Student: The target is an Asp23/Gls24 family envelope stress response protein from Lactobacillales: MADKIEAYKHNQVQATGAIEIAPQVIENIAAATALQSKGVRAIKRANKTIQDVFQRDAGVILYQNDRNEMVLDMSVELYFGTAVIAVAQNIQSQVIDQVKYMTDITIDVVNVHVTNLYMEKASK

The starting antibody Fv is: VH: EVQLVQSGAEVKKPGASVKVSCKASGYIFTKFSMHWVRQAPGQGLEWIGGIGGENGKAIYRRKFQGRVTMTADTSTSTVYMELSSLRSEDTAVYYCARLLLHRLDYWGQGTLVTVSS VL: DVQVTQSPSSLSASVGDRVTITCRSSQSALEDNGKSYLSWYLHKPGKAPQLLIYEASTRASGVPDRFSGSGSGTDFTLTISSLQPEDFATYYCMQIGIETLTFGQGTKVEIK

In silico complex, binder last:
């Protein structure tokens, strides 16, 4: 029996069958949403660890914590000069809204890690 | 809810092999690596190695290289650890644990392996 | 290989005592965004280990406020502000590396 994605299933079971949404779909929505936000340059972690040997470094991980909350943990690189806190908070709200809109799944927590500020060379 | 359920206790003679299983549920098996940690009587926790659920890639602590093999079965969400050429000092409780964001957040109940002559 | 040494190896304490355990590594812990990849675990005989602290100082969900972690680089500390009866156990730090996970040797906290 393959992995069961009970935490990510759409809660409605209709007469025509069930709808199941893979966690990767939610992670991809979150990444795309963040990348479209003003001031965001990239989605990536700063350093490799043994964790990266076993899985792609996507910079977004969806998991369910021990309180059964849906958590997205995101690592972002912003452009230098960006209002870091405001952009991070905007990412949190936009990701929650977009995931809810596209999948009807509620994300309880979005953690945003600002891993780097990118310096453009044009500022001479 | 994440659960890791391990196979039952084993009694082996020196020179034999043991294969311990760890069945995962409540998360996407292939998204995370599974790690094996043991505790011999009177000793601390000791990392043995880890395996990725998707590609089956394994990394072993150098001490165990050549005696340990880890495999993953994505169709059953189960990882296996096989330890060969058993010695009395391999007597230990063996745990599986999931690696999430650089920490071991969920652990199996443990499997006692006893190696006695 | 990274070596991780805890101090003390064991201690005796009473309920209500403040307990401090240190973890020292031969190599700086890997980090991201100032967060060191060092975690603390509680282990009681007959039970699975339990994650207490990750990223050096972040409490895992459901872990009481009396547990706190601090430190960076090579030196880390777990503090239990007021020891409770359920806290008598062995504590381990663990450092994540590029190719390894390394546990400290453990600190046994015993009732006085």
């Amino acid at each position: 029996m393959a992995d069961k994605i009970e935490a990510y299933k759409h809660n409605q079971v209709q007469a025509t069958g069930a709808i199941e949404i893979a966690p990767q779909v939610i992670e991809n929505i979150a990444a795309a949403t963040a990348l479209q936000s003003k001031g965001v340059r990239a989605i990536k972690r700063a350093n490799k660890t043994i964790q990266d040997v076993f899985q792609r470094d996507a910079g977004v991980i969806l998991y369910q914590n021990d309180r059964n909350e849906m958590v997205l943990d995101m690592s972002v690189e912003l452009y230098f000069g960006t209002a870091v806190i405001a952009v991070a908070q905007n990412i949190q709200s936009q990701v929650i809204d977009q995931v809810k809109y596209m999948t009807d799944i509620t994300i309880d927590v979005v953690n945003v890690h600002v891993t780097n500020l990118y310096m453009e060379k044009a500022s001479k | 809810e994440v659960q890791l359920v391990q196979s039952g206790a084993e009694v082996k003679k020196p020179g034999a092999s043991v294969k311990v299983s760890c069945k995962a549920s409540g998360y996407i098996f292939t998204k995370f690596s599974m790690h094996w940690v043991r505790q011999a009587p009177g000793q601390g926790l000791e990392w043995i190695g880890g395996i990725g659920g998707e590609n089956g890639k394994a990394i072993y602590r150098r001490k165990f290289q050549g005696r340990v093999t880890m495999t993953a079965d994505t169709s059953t969400s189960t990882v296996y650890m096989e330890l060969s050429s058993l010695r009395s000092e391999d007597t230990a409780v063996y745990y599986c644990a999931r690696l999430l964001l650089h920490r071991l957040d969920y652990w199996g109940q443990g499997t006692l392996v006893t190696v006695s002559s | 290989d990274v070596q991780v040494t805890q101090s003390p190896s064991s201690l005796s304490a009473s309920v209500g005592d403040r307990v401090t355990i240190t973890c020292r590594s031969s190599q700086s812990a890997l980090e991201d965004n100032g967060k060191s990849y060092l975690s603390w675990y509680l282990h009681k005989p007959g039970k699975a280990p339990q994650l207490l602290i990750y990223e050096a100082s972040t409490r895992a969900s459901g872990v009481p406020d009396r547990f706190s972690g601090s430190g960076s680089g090579t030196d880390f500390t777990l503090t239990i502000s007021s020891l409770q009866p359920e806290d008598f156990a062995t504590y381990y730090c663990m450092q994540i590396g590029i190719e390894t996970l390394t546990f400290g040797q453990g600190t046994k906290v015993e009732i006085k």

Tutor: Every structure and binding outcome here is a model's prediction, not a measurement.

Student: With each chain numbered sequentially, H: and L: marking heavy and light chains, and target residues unprefixed, take L:N33Y in CDR-L1. The asparagine grazes V114 and T115. True or false: this design and the start bind about equally?

Tutor: False; it is predicted to bind better, and becomes the parent sequence. Tyrosine packs against T115, so its larger ring probably covers surface that asparagine hardly reaches.

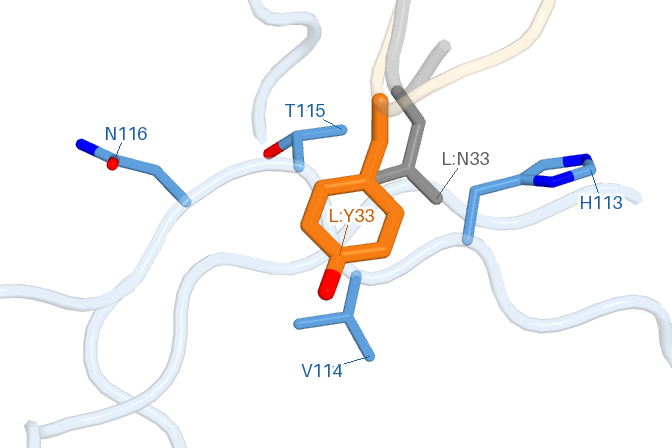
L:N33Y beside H113, V114 and T115, with the old side chain gray, the new one orange and target residues blue. Dashes in these pictures mark polar contacts in a single prediction; a bond that most other predictions lack is treated as absent in the text.

Student: H:H102 in CDR-H3 packs against and hydrogen-bonds to T49 and Q51, while L:L101 in CDR-L3 brushes I50. In which direction does H:H102Y with L:L101I push binding?

Tutor: Downward in the prediction, so the parent sequence stays. Isoleucine rests on I50, and tyrosine keeps the packing and the backbone bond to Q51. The lost hydrogen bond to T49 may be the cost, though neither mutation is isolated.

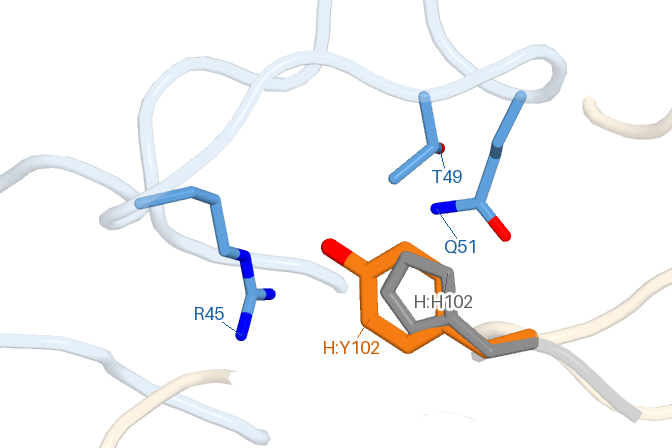
H:H102Y near R45, T49 and Q51.

Student: L:D32 lies against A46 and hydrogen-bonds to its backbone, and L:Y33 covers T115. Tell me whether L:D32Y with L:Y33N leaves binding better or worse.

Tutor: Far worse, as modelled, and both are dropped. L:Y32 only skims N47, and L:N33 meets H113. Losing the A46 bond probably compounds the removal of the helpful ring at L:33.

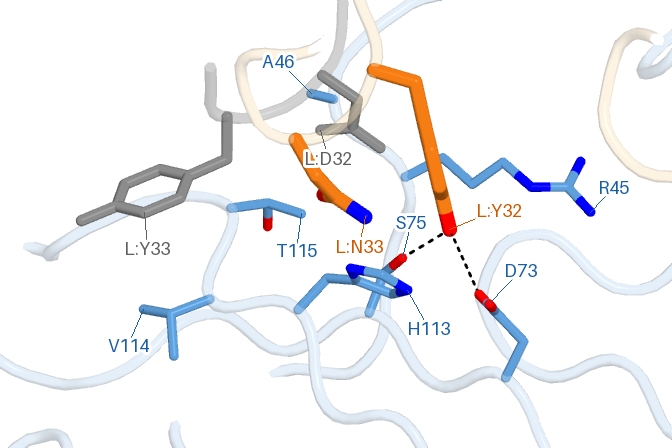
L:D32Y and L:Y33N near R45, A46, H113 and T115.

Student: Where does H:H102Y with L:D32S stand relative to the parent sequence? These replace the residues that hydrogen-bond to T49 and A46.

Tutor: Behind it in predicted binding. Tyrosine still lies on T49 without bonding to it, and serine only grazes A46, N47 and T115. Both designs containing H:H102Y fall back, which suggests histidine fits this polar spot better, although each carries another mutation.

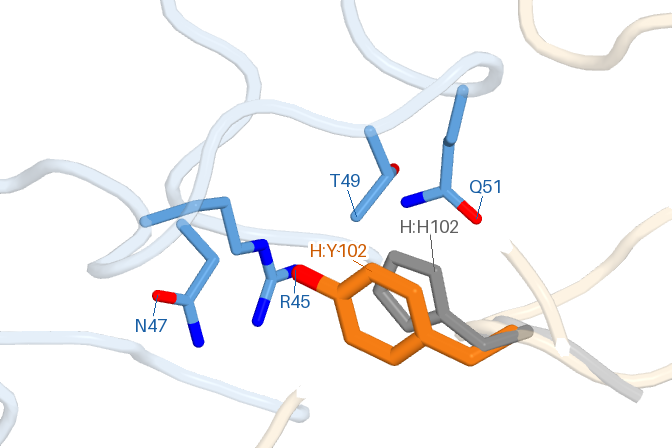
H:H102Y with N47, T49 and Q51.

Student: H:K31 in CDR-H1 touches P23, forms a salt bridge with E27 and bonds through its backbone to Q55. L:I98 in CDR-L3 pairs backbone to backbone with I50. Does H:K31L with L:I98E undermine binding?

Tutor: No, predicted binding improves, and this becomes the parent sequence. The pose shifts: leucine settles among Y8, P23, L62, Y63 and Q64, and H:I28 moves onto Q64 and M70. L:E98 keeps the backbone bond. Leucine plausibly suits that largely hydrophobic patch, but the credit belongs to the pair.

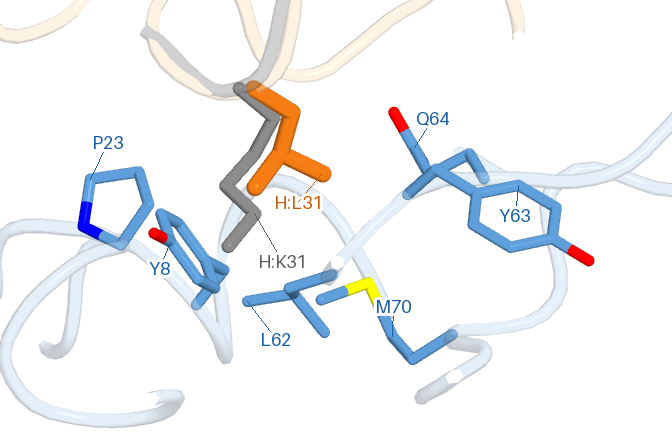
H:K31L among Y8, P23, L62, Y63 and Q64, with the old binder laid onto the new pose.

Student: H:E54 in CDR-H2 contacts P23 and Q24, and L:Y37 in CDR-L1 contacts T49. True or false: H:E54Y with L:Y37L binds about as well as the parent sequence?

Tutor: False; computed binding is better, and both are carried forward. H:Y54 lies against P23 and R56, while leucine keeps the T49 contact. Elsewhere, H:L101 packs against Q51 and H:R103 gains a salt bridge with D66, though H:D105 brings a like charge near D66. The benefit may come partly from this resettling of CDR-H3.

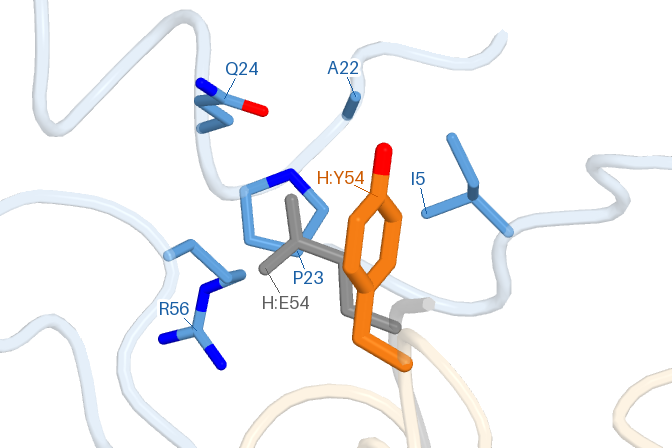
H:E54Y near P23, Q24 and R56.

Student: H:L99 in CDR-H3 lightly touches I50 and Q51, and the backbone of L:E31 in CDR-L1 bonds to N47. Which way does H:L99H with L:E31R push binding?

Tutor: Downward, by prediction, so neither is kept. Histidine hydrogen-bonds to Q51, and arginine contacts N47, T49 and the K48 backbone. However, H:L101 leaves Q51 and L:D32 loses a salt bridge with R45. The new contacts may displace more useful ones.

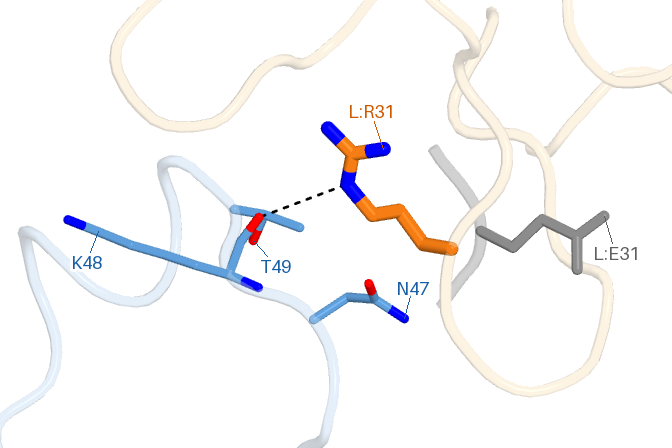
L:E31R beside N47, K48 and T49.

Student: H:I59 in CDR-H2 sits against V53 and F54, and H:L100 in CDR-H3 against Y63. Is binding better or worse with H:I59R and H:L100I?

Tutor: Worse in the model, so the parent sequence stands. Both positions keep their partners, but the salt bridge from H:R103 to D66 disappears, along with packing by H:K57 on V53 and H:L101 on Q51. A charge beside hydrophobic residues, or altered branching in CDR-H3, could be responsible.

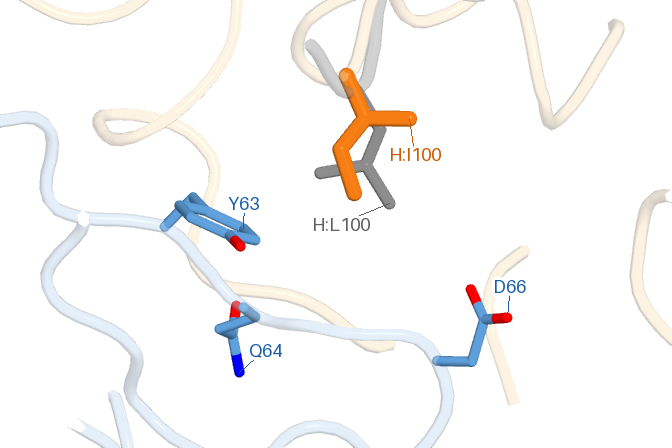
H:L100I near Y63, Q64 and D66.

Student: H:G50 in CDR-H2 scarcely reaches F54. Where does H:G50L stand relative to the parent sequence?

Tutor: Behind it in predicted binding. Leucine reaches I50 and F54, but H:S33 and H:H35 lose their hold on F54. Glycine probably leaves room for that target ring to sit against them.

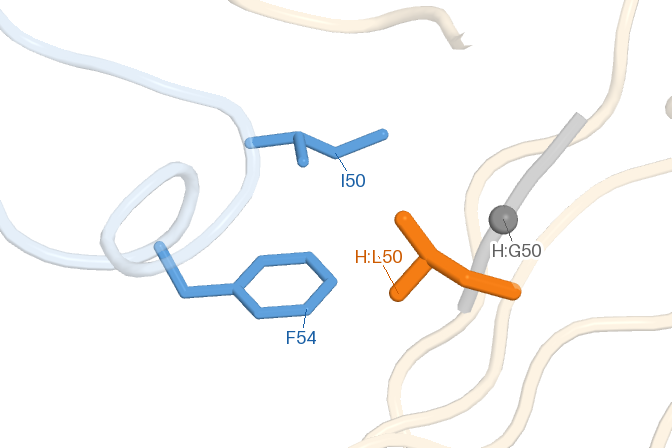
H:G50L beside I50 and F54.

Student: L:L30 in CDR-L1 rests on T49, and L:L101 on I50. Does L:L30Y with L:L101F undermine what the parent sequence does well?

Tutor: Yes, modelled binding falls, and both are dropped. Phenylalanine stays on I50, but tyrosine gives up T49 and merely brushes K48, while L:E99 loses its salt bridge with K48. Rings may be too bulky around this stretch of the target.

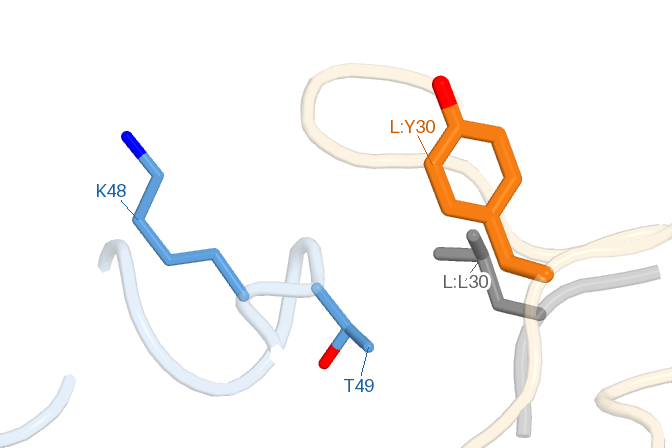
L:L30Y near K48 and T49.

Student: H:I28 in CDR-H1 contacts M70 and Q64, bonding to the latter through its backbone, and H:I59 contacts V53 and F54. True or false: H:I28W with H:I59V binds about as well as the parent sequence?

Tutor: True, as predicted, and the parent sequence stays. Tryptophan keeps M70 and the backbone bond and reaches Y8, P23 and I26, while valine retains only F54. A gain and a loss may cancel, or neither may matter much.

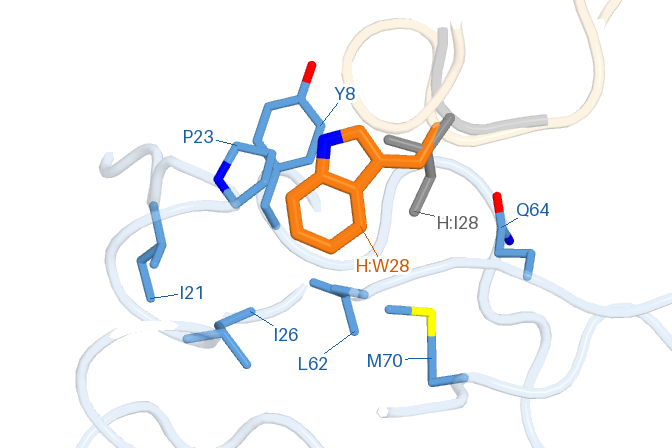
H:I28W among Y8, P23, I26, Q64 and M70.

Student: H:Y27 in CDR-H1 only grazes Q64. In which direction does H:Y27F push binding?

Tutor: Nowhere; predicted binding stays about level, and the mutation is not kept. Phenylalanine grazes Q64 too, so the hydroxyl seems dispensable.

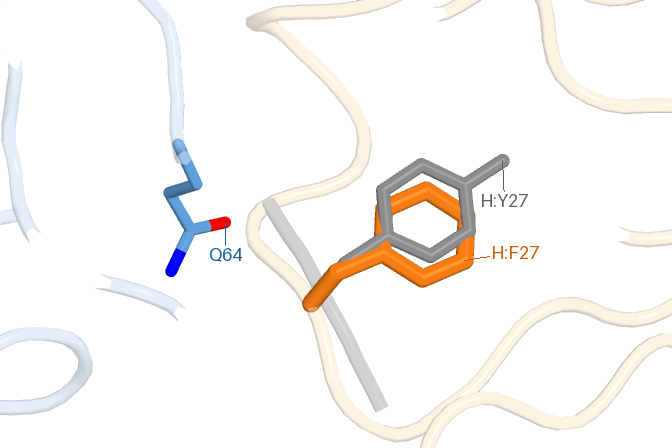
H:Y27F beside Q64.

Student: The backbone of H:T30, also in CDR-H1, hydrogen-bonds to R56. Tell me whether H:T30S leaves binding better or worse.

Tutor: Neither; computed binding looks about equal, and threonine stays. Serine lacks that bond and just brushes P23, suggesting the bond contributes little.

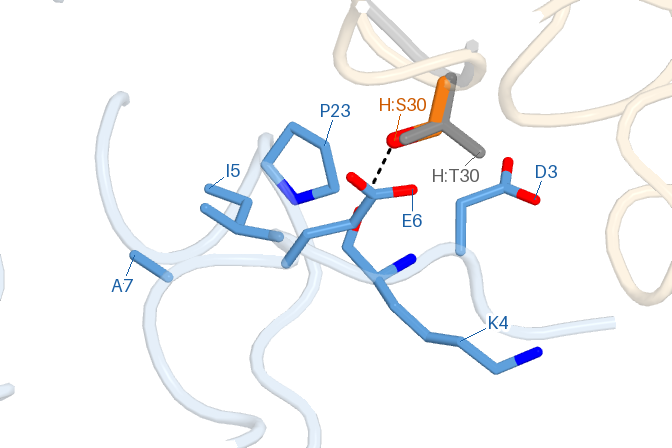
H:T30S near P23 and the stretch from D3 to A7.

Student: H:Y54 lies against P23 and R56. Where does H:Y54D stand relative to the parent sequence?

Tutor: Level with it in predicted binding, so tyrosine stays. Aspartate makes only a glancing contact with F54, so the ring's packing appears unnecessary. The earlier gain may owe more to L:Y37L, or to removing glutamate, than to adding tyrosine.

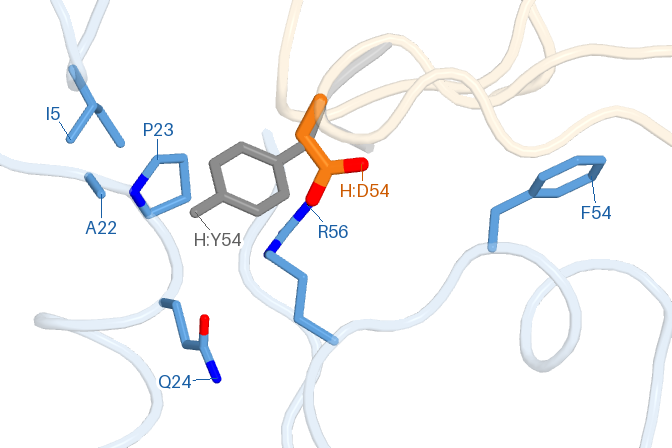
H:Y54D near P23, F54 and R56.

Student: L:D32 now forms a salt bridge with R45 and touches T49, while L:Y33 hydrogen-bonds to R45 and lies against D73 and H113. Does L:D32E with L:Y33N undermine binding?

Tutor: Yes, it is predicted to weaken, and neither is kept. Glutamate holds the salt bridge but leaves T49. Asparagine touches and hydrogen-bonds to H113 but gives up R45 and D73. Preserving the charge seems insufficient, consistent with tyrosine's reach mattering here.

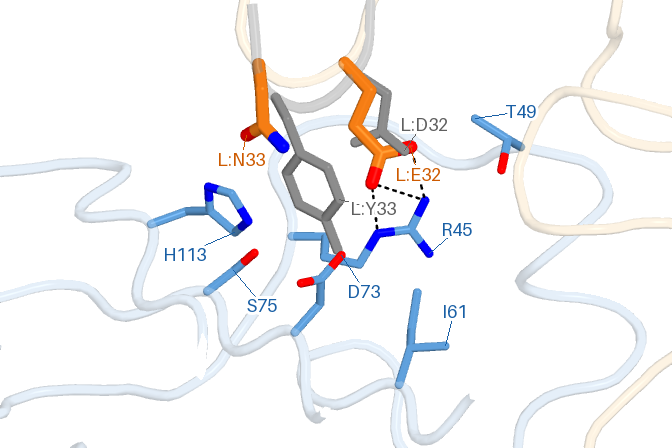
L:D32E and L:Y33N near R45, T49, D73 and H113.

Student: Which design is best overall?

Tutor: The one carrying L:N33Y, H:K31L, L:I98E, H:E54Y and L:Y37L. It is predicted to bind far better than the start, with a confidently modelled interface. Its sequence is: VH: EVQLVQSGAEVKKPGASVKVSCKASGYIFTLFSMHWVRQAPGQGLEWIGGIGGYNGKAIYRRKFQGRVTMTADTSTSTVYMELSSLRSEDTAVYYCARLLLHRLDYWGQGTLVTVSS VL: DVQVTQSPSSLSASVGDRVTITCRSSQSALEDYGKSLLSWYLHKPGKAPQLLIYEASTRASGVPDRFSGSGSGTDFTLTISSLQPEDFATYYCMQIGEETLTFGQGTKVEIK

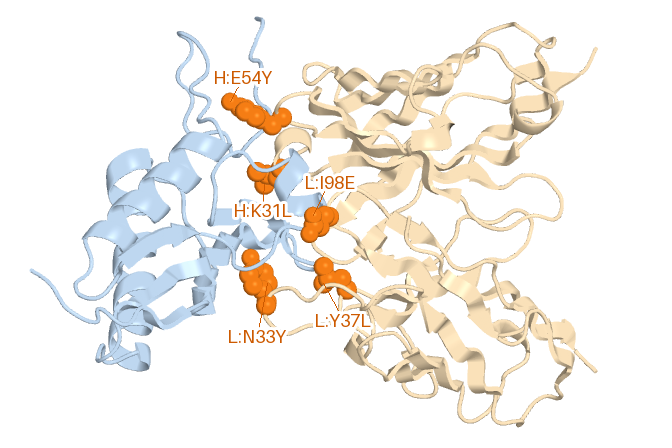
The whole final complex, with the target pale blue, the binder pale orange and side chains that differ from the start as orange spheres.

Student: What does this target want from a binder?

Tutor: The predictions favor hydrophobic cover with polar contacts around it. H:W47, L:I96 and L:L101 surround I50, whose backbone pairs with L:G97 and L:E98. H:S33, H:H35 and H:I59 hold F54, with glycine at H:50 apparently leaving room. Leucines at H:31, H:100 and H:101 cover the strand from I61 to Y63, and those at L:30 and L:37 meet T49.

Tyrosine at L:33 is the one gain shown by a lone mutation. With less certainty, the predictions also favor aspartate at L:32 facing R45, glutamate at L:99 facing K48, arginine at H:103 facing D66, and histidine at H:102. Positions H:27, H:30 and H:54 tolerate the substitutions tried.

They disfavor bulk at H:50 and asparagine at L:33. Paired mutations also caution against rings at L:30 and L:32, tyrosine at H:102, and arginine at H:59 or L:31. Added contacts can accompany weaker predicted binding, so weigh each against what the neighboring residues lose.